Mutating a nanobody against a bacterial mRNA interferase

The target, a bacterial mRNA interferase: MKEDWIYKRGDLYYANLNPYFGSEQGGTRPVLVLQNNVGNFFCPTLIVAPLTSKWIKKKEQPTHYALESVPELGLKSVVLLEQIKTIDKRRVLSYIGRVSREEMRAIDDALQVSLDIHIPEEMEAP

The starting binder, a nanobody (VHH): QVQLQESGGGLVQAGGSLRLSCAASGSTFSNTLMGWYRQAPGKQREFVAISYLSGTKYAGSVKGRFTISRDNAKNTVYLQMNSLEPEDTAVYYCNVDPRNEEYWGQGTQVTVSA

In silico complex, binder last:
């Protein structure tokens, strides 16, 4: 990425996740930026979830989300919210697109399940 | 509803200065990213500067010439633009993200003549 590139929450990038171990999602693959935008501006790292196009429908998991709002992916892909990780920004290879606001809200629900986080509704108000 | 009101654009000669303002309303902004992007004709919108609490970040092309500041009591972010160059000619957009929801101003034109 060029020097002044700005990363935003909801962006999709191709990233190099090598080396990896065991059941980790590795290789060059799409990743979704989940880090808040303060972190995206000021940190040398990103918090991301990997995508896979090799998913099993009948093993539905509440931590998976099938993306529909980014046609630039080319293949139907699932975000794996149980496999979040921190990567250095230098692992990022190219920009793909941005997930819609509506889908990011559903992804947030899956992320909360993955991390066992409970947010009271009055804290979500205006 | 979040509303942004930009002001301060105009025509200025190279070497001159302008100060942009963006007044935000309709949310709490004290712990919000507030900043500026710009778009020149035929180019993609590009980052200029961002402010969060006491932290700031600048694009390399404006570092040392532009200063971002904010007044939390007025929910207002400013961009002081000094030593302006013709390459700074663009529409400047205010950008804020209260509660992780991004909002853009309508833009204010800055034109720097030789």
């Amino acid at each position: 990425m060029k020097e002044d590139w700005i990363y935003k929450r909801g962006d999709l990038y191709y990233a190099n996740l090598n080396p990896y171990f065991g059941s980790e999602q590795g290789g060059t693959r799409p990743v979704l930026v989940l880090q808040n935008n303060v972190g995206n501006f000021f940190c040398p790292t990103l918090i991301v979830a990997p995508l896979t196009s090799k998913w099993i429908k009948k093993k539905e998991q509440p931590t998976h989300y099938a993306l529909e709002s980014v046609p630039e992916l080319g293949l139907k892909s699932v975000v794996l919210l149980e496999q979040i990780k921190t990567i250095d920004k230098r692992r990022v290879l190219s920009y793909i697109g941005r997930v819609s606001r509506e889908e990011m809200r559903a992804i947030d629900d899956a992320l909360q399940v993955s991390l066992d986080i409970h947010i009271p509704e009055e804290m979500e108000a205006p | 509803q979040v509303q942004l009101q930009e002001s301060g654009g105009g025509l200025v000669q190279a070497g001159g200065s302008l100060r942009l303002s963006c007044a935000a309303s309709g949310s709490t902004f004290s712990n919000t990213l507030m900043g500026w992007y710009r778009q020149a004709p035929g180019k993609q919108r590009e980052f200029v500067a961002i402010s969060y609490l006491s932290g700031t970040k600048y694009a390399g092309s404006v570092k040392g010439r532009f200063t971002i500041s904010r007044d939390n009591a007025k929910n207002t972010v400013y961009l002081q633009m000094n030593s302006l160059e013709p390459e700074d000619t663009a529409v400047y957009y205010c950008n804020v993200d209260p509660r992780n929801e991004e909002y853009w101003g309508q833009g204010t034109q800055v034109t720097v003549s030789a």

The site combines a hydrophobic helical patch, target V38, F41 and F42, with polar N37, loop residues D4, I6, K8 and R9, and positively charged K89 and R101. Initially, binder L33, F47, I50, Y52 and K57 cover the patch, while binder E101 and E102 form salt bridges. Numbering is sequential along each chain, rather than by antibody convention.

All structures and outcomes here are computed predictions, not laboratory measurements. Each mutant is made from, and compared with, the working design, meaning the best so far.

Q: Is the G55->D mutant predicted to bind the target worse?

A: No, better. In CDR2, binder G55 only grazes target F42, whereas aspartate rests against it. Having a side chain here probably supplies contact surface that glycine lacks. G55->D joins the working design.

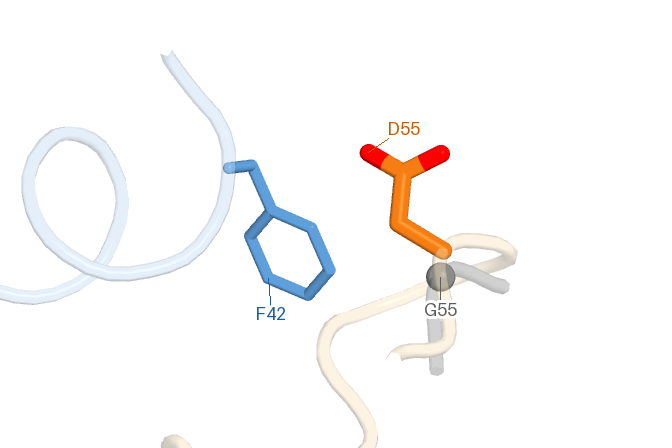
Binder G55->D beside target F42, with the old residue gray, the new one orange and the target blue. Dashes in these pictures mark polar contacts in a single prediction; only those that persist from model to model count as bonds in the text.

Q: How does L33->V/D55->Y/D97->Y/R99->Q stack up against the working design on predicted binding?

A: Behind it. In CDR1, valine 33 keeps target V38 and F41 but loses N37, and binder F47 also leaves F41. Tyrosine 55 still meets target F42. In CDR3, position 97 trades a faint touch on target N37 for a hydrogen bond to K8 and packing against K8 and F41, while 99 has no lasting contact either way. Blame cannot be assigned from this mutant alone, and nothing is kept.

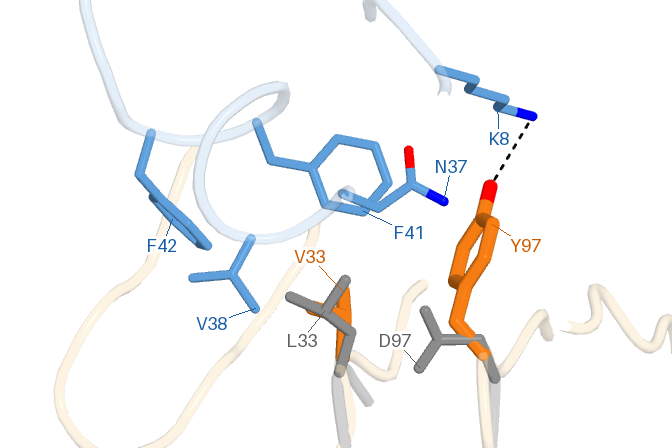
Binder L33->V and D97->Y with target K8, N37, V38, F41 and F42.

Q: What is the net effect of L33->I/K57->F on modelled binding?

A: A large loss. Isoleucine 33 holds target N37 and V38 but loses F41. In CDR2, phenylalanine 57 still lies against target F41 but cannot make lysine's hydrogen bond to its backbone. Either loss could matter, and a new hydrogen bond from binder N95 to target K8 does not compensate. The working design stands.

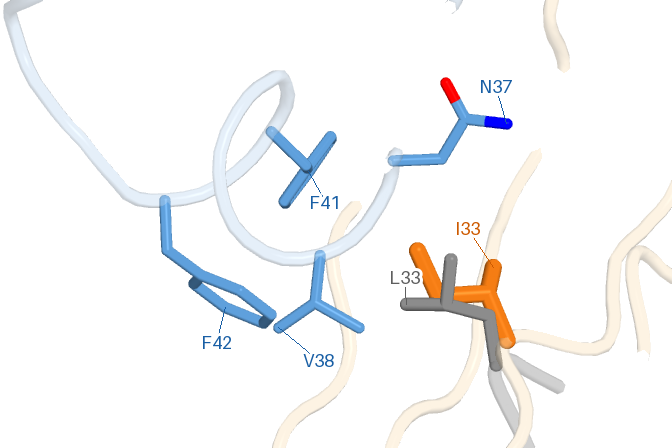
Binder L33->I with target N37, V38, F41 and F42.

Q: Which tag fits the prediction for L33->V alone: better, worse or tie?

A: Worse, by a wide margin. Leucine spans target N37, V38 and F41, while the shorter valine misses N37. Binder F47 again parts from target F41, although binder N95 gains a hydrogen bond to target K8. Leucine's reach and shape probably help seat the neighboring side chains as well. L33 stays.

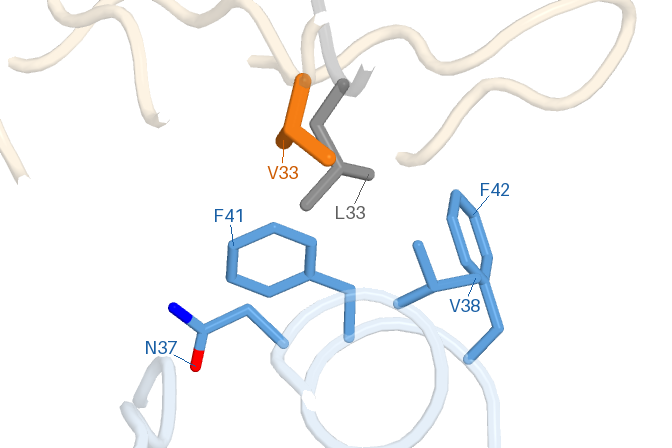
Binder L33->V with target N37, V38, F41 and F42.

Q: Is I50->V/P98->K expected to bind the target worse?

A: No, better. In CDR2, isoleucine 50 contacts target F41 and F42, and valine contacts only F41. Position 98 in CDR3 has no stable contact as proline or lysine. The contacts do not explain the gain, and neither mutation can be credited separately. Both are carried forward.

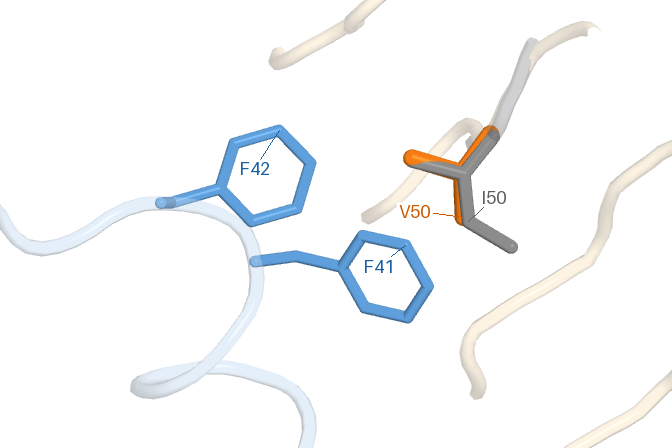
Binder I50->V with target F41 and F42.

Q: How does L33->S/D55->P/T56->S/A59->L compare with the working design on computed binding?

A: Far behind it. Beforehand, binder L33 covers target N37, V38 and F41, and binder D55 meets F42, while T56 and A59 in CDR2 skim target F42 and D4, respectively. The mutant cannot be placed reliably on the target, so its contacts are unknown. Small, polar serine is a plausible poor fit for the hydrophobic patch, and proline could distort CDR2. All four mutations are dropped.

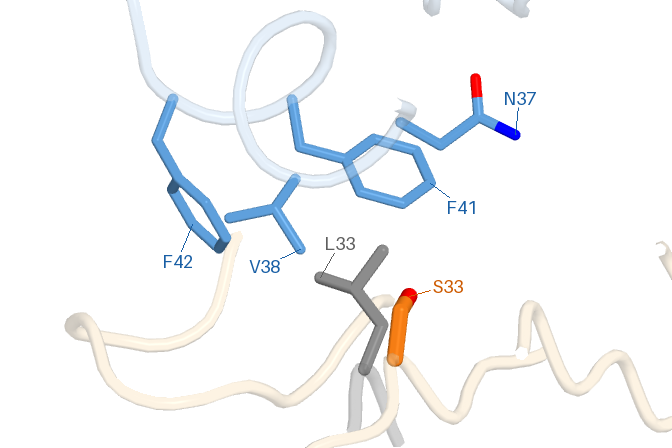
Binder L33->S with target N37, V38, F41 and F42.

Q: What does L33->F/Y52->F do to predicted binding overall?

A: It brings a net loss. Position 33 still meets target N37, V38 and F41, and position 52 in CDR2 still meets V38 and F42. Around them, binder F47 leaves target F41, and binder K57 gives up its hydrogen bond to that residue's backbone, moving away from target K89 and onto D4 and I6. Binder D97 gains a salt bridge to target K8. Added bulk at 33 or the missing hydroxyl at 52 may upset the fit around target F41. Neither is kept.

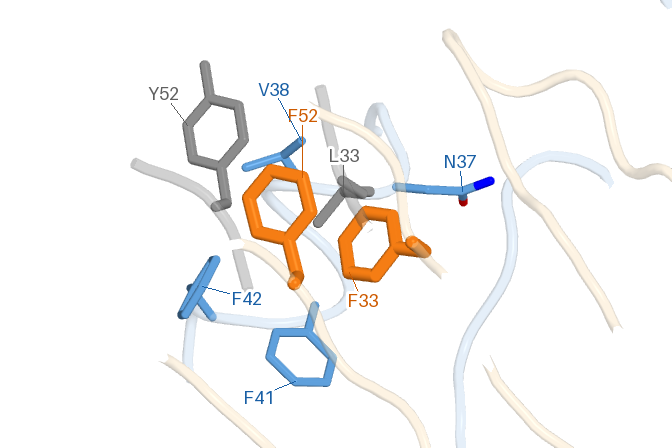
Binder L33->F and Y52->F with target N37, V38, F41 and F42.

Q: Better, worse or tie: what is predicted for D55->F?

A: Tie. Both side chains lean on target F42. An aromatic ring brings no evident advantage, which suggests that this contact is not chemically selective. The working design retains D55.

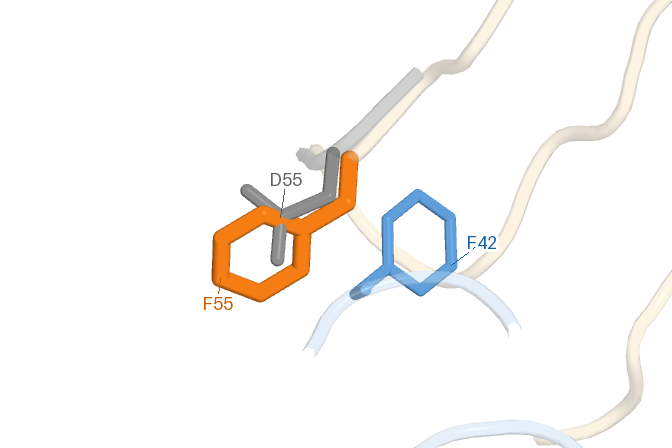
Binder D55->F beside target F42.

Q: Is L33->I/Y52->Q predicted to bind worse?

A: Yes, worse. Isoleucine 33 keeps target N37, V38 and F41, and glutamine 52 keeps V38 and F42, but binder F47 and K57 both lose their packing against target F41. Binder D97 gains a salt bridge to target K8, and binder E101 settles against target R101. Altered branching at 33 or loss of the ring at 52 may loosen the hydrophobic fit. The mutant is set aside.

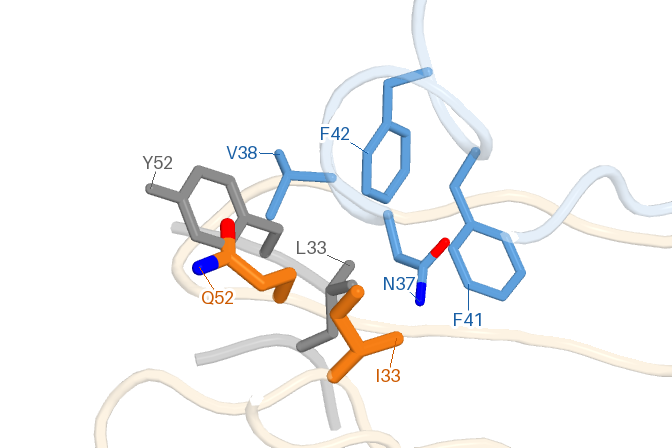
Binder L33->I and Y52->Q with target N37, V38, F41 and F42.

Q: Where does T56->Y/K57->L/D97->Y/E101->Q stand against the working design on modelled binding?

A: Far behind it. Position 56 still only brushes target F42. Leucine 57 contacts target F41 and F42 and removes a positive charge near K89, but forfeits the hydrogen bond to the F41 backbone. Tyrosine 97 preserves aspartate's hydrogen bond to target N37 and adds packing there. In CDR3, glutamine 101 loses the salt bridge to target R101. The lost polar interactions may outweigh the added packing, though no mutation is isolated. None is kept.

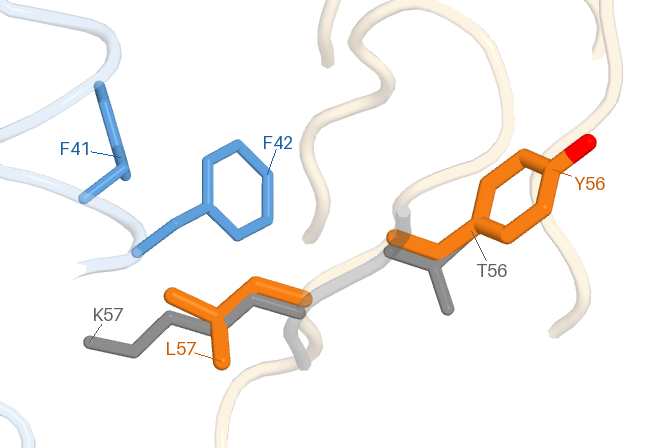
Binder K57->L and T56->Y with target F41 and F42.

Q: What is the net effect of T56->S/E101->K on expected binding?

A: Essentially none. Serine 56, like threonine, hardly reaches target F42. Lysine 101 replaces the salt bridge to target R101 with a glancing contact. Since even charge reversal is tolerated in this pair, that bridge probably contributes little. The working design is unchanged.

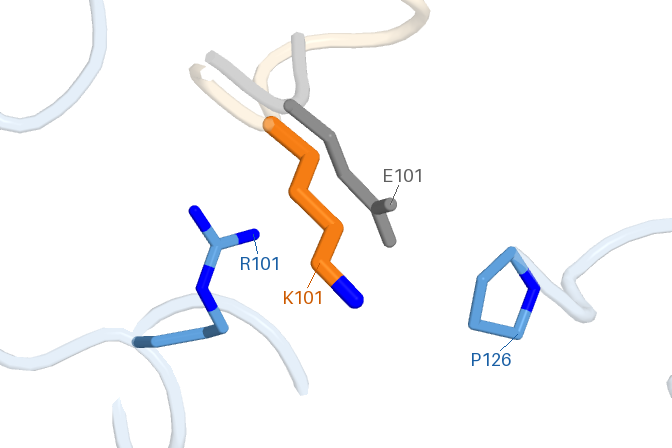
Binder E101->K with target R101 and P126.

Q: Does the prediction tag V50->F/E101->Q as better, worse or tie?

A: Worse, and greatly so. Phenylalanine 50 contacts target F41, as valine does, and glutamine 101 gives up the bridge to target R101. Because that bridge appears dispensable in the previous mutant, crowding by the large ring is the likelier cause. Both mutations are discarded.

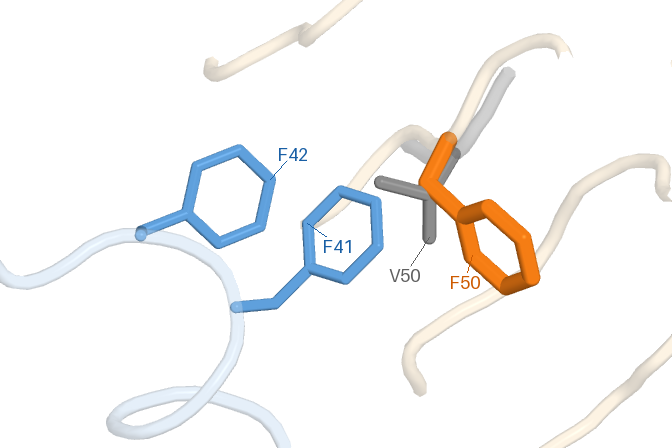
Binder V50->F with target F41 and F42.

Q: Is V50->A/E101->Q expected to bind worse?

A: Yes, worse. Alanine 50 still touches target F41, and the bridge to target R101 is again lost. Binder L33 gains contact with target F42, while binder K57 moves away from target K89 and loses its hydrogen bond to the F41 backbone. With E101->Q common to both mutants, too little bulk at 50 seems less costly than too much. V50 and E101 remain.

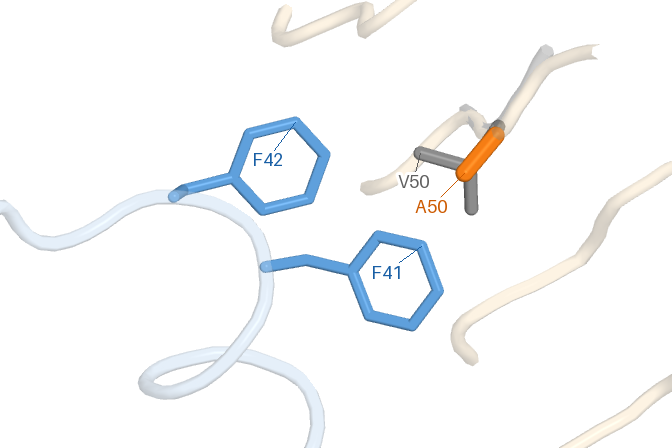
Binder V50->A with target F41 and F42.

Q: How does D55->N stack up against the working design on predicted binding?

A: Roughly level. Asparagine is similar in size to aspartate and also sits against target F42, so the negative charge appears unnecessary. The mutation is not adopted.

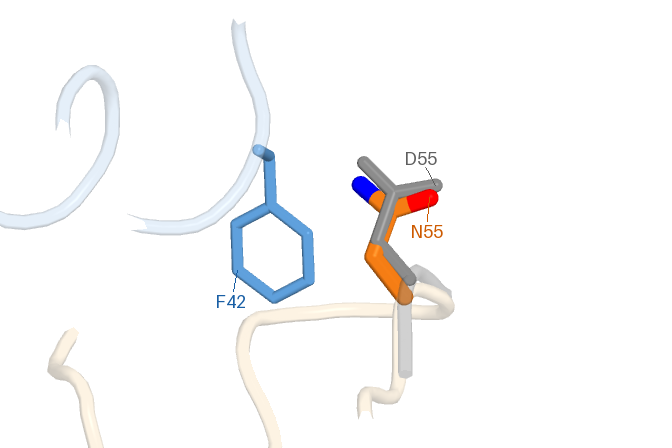
Binder D55->N beside target F42.

Q: What is the net effect of L53->K/S54->E/D55->L/E102->D on computed binding?

A: A net gain. CDR2 positions 53 and 54 have no persistent target contact before or after, and leucine 55 maintains the contact with target F42. In CDR3, the shorter aspartate 102 keeps the salt bridge to target K8. Elsewhere, binder D97 gains its own bridge to K8, binder N100 gains a hydrogen bond to target N37, and binder K57 shifts its packing from target F41 to F42. The shorter acid may draw CDR3 closer, but the credit belongs to the group. All four enter the working design.

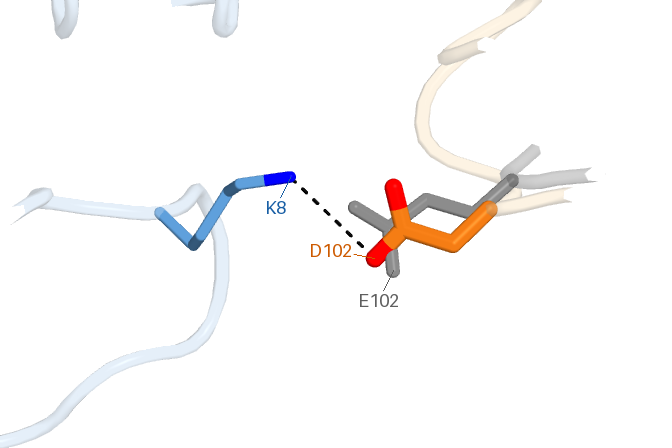
Binder E102->D beside target K8.

Q: Which tag suits the predicted binding of D97->A: better, worse or tie?

A: Much worse. Aspartate 97 forms a salt bridge with target K8 and both hydrogen bonds to and rests against N37, whereas alanine makes no sustained contact. Binder N100 also loses target R9 and N37, and binder E101 loses its packing against target R101, although binder K57 regains packing against target F41. D97 appears to hold CDR3 in place, and it stays.

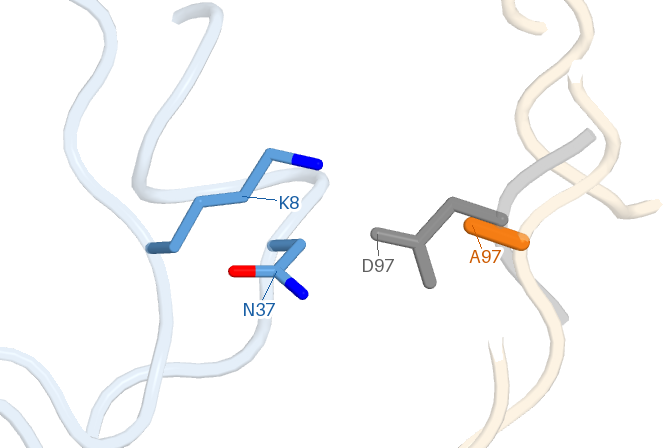
Binder D97->A with target K8 and N37.

The best design overall carries I50->V/L53->K/S54->E/G55->L/P98->K/E102->D. It is predicted to bind far better than the start, with a confidently modelled interface.

Its sequence: QVQLQESGGGLVQAGGSLRLSCAASGSTFSNTLMGWYRQAPGKQREFVAVSYKELTKYAGSVKGRFTISRDNAKNTVYLQMNSLEPEDTAVYYCNVDKRNEDYWGQGTQVTVSA

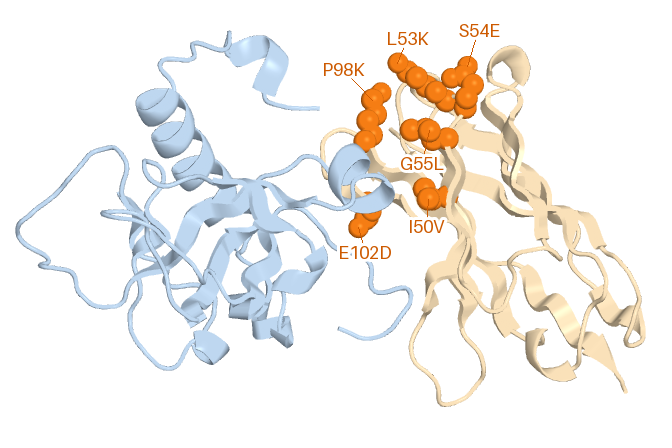
The final complex, with the target pale blue, the binder pale orange and side chains that differ from the start shown as orange spheres.

The predictions favor a closely fitted cover over target V38, F41 and F42. On the binder, that means leucine at 33 and a medium-sized hydrophobic residue such as valine at 50, alongside aromatic F47 and Y52 and a lysine at 57 that hydrogen bonds to the target F41 backbone. Position 55 seems mainly to need a side chain that reaches target F42: aspartate, asparagine and phenylalanine fare alike, and the best design has leucine.

They also favor a polar CDR3 network, with aspartate at 97 engaging target K8 and N37, supported by binder N100 and an acid at 102. The charge at binder 101 seems to matter little. The clearest things to avoid are shortening binder L33 to valine and D97 to alanine. Combined mutants also argue, less directly, against other replacements of L33, very large or very small residues at 50, and giving up Y52 or K57.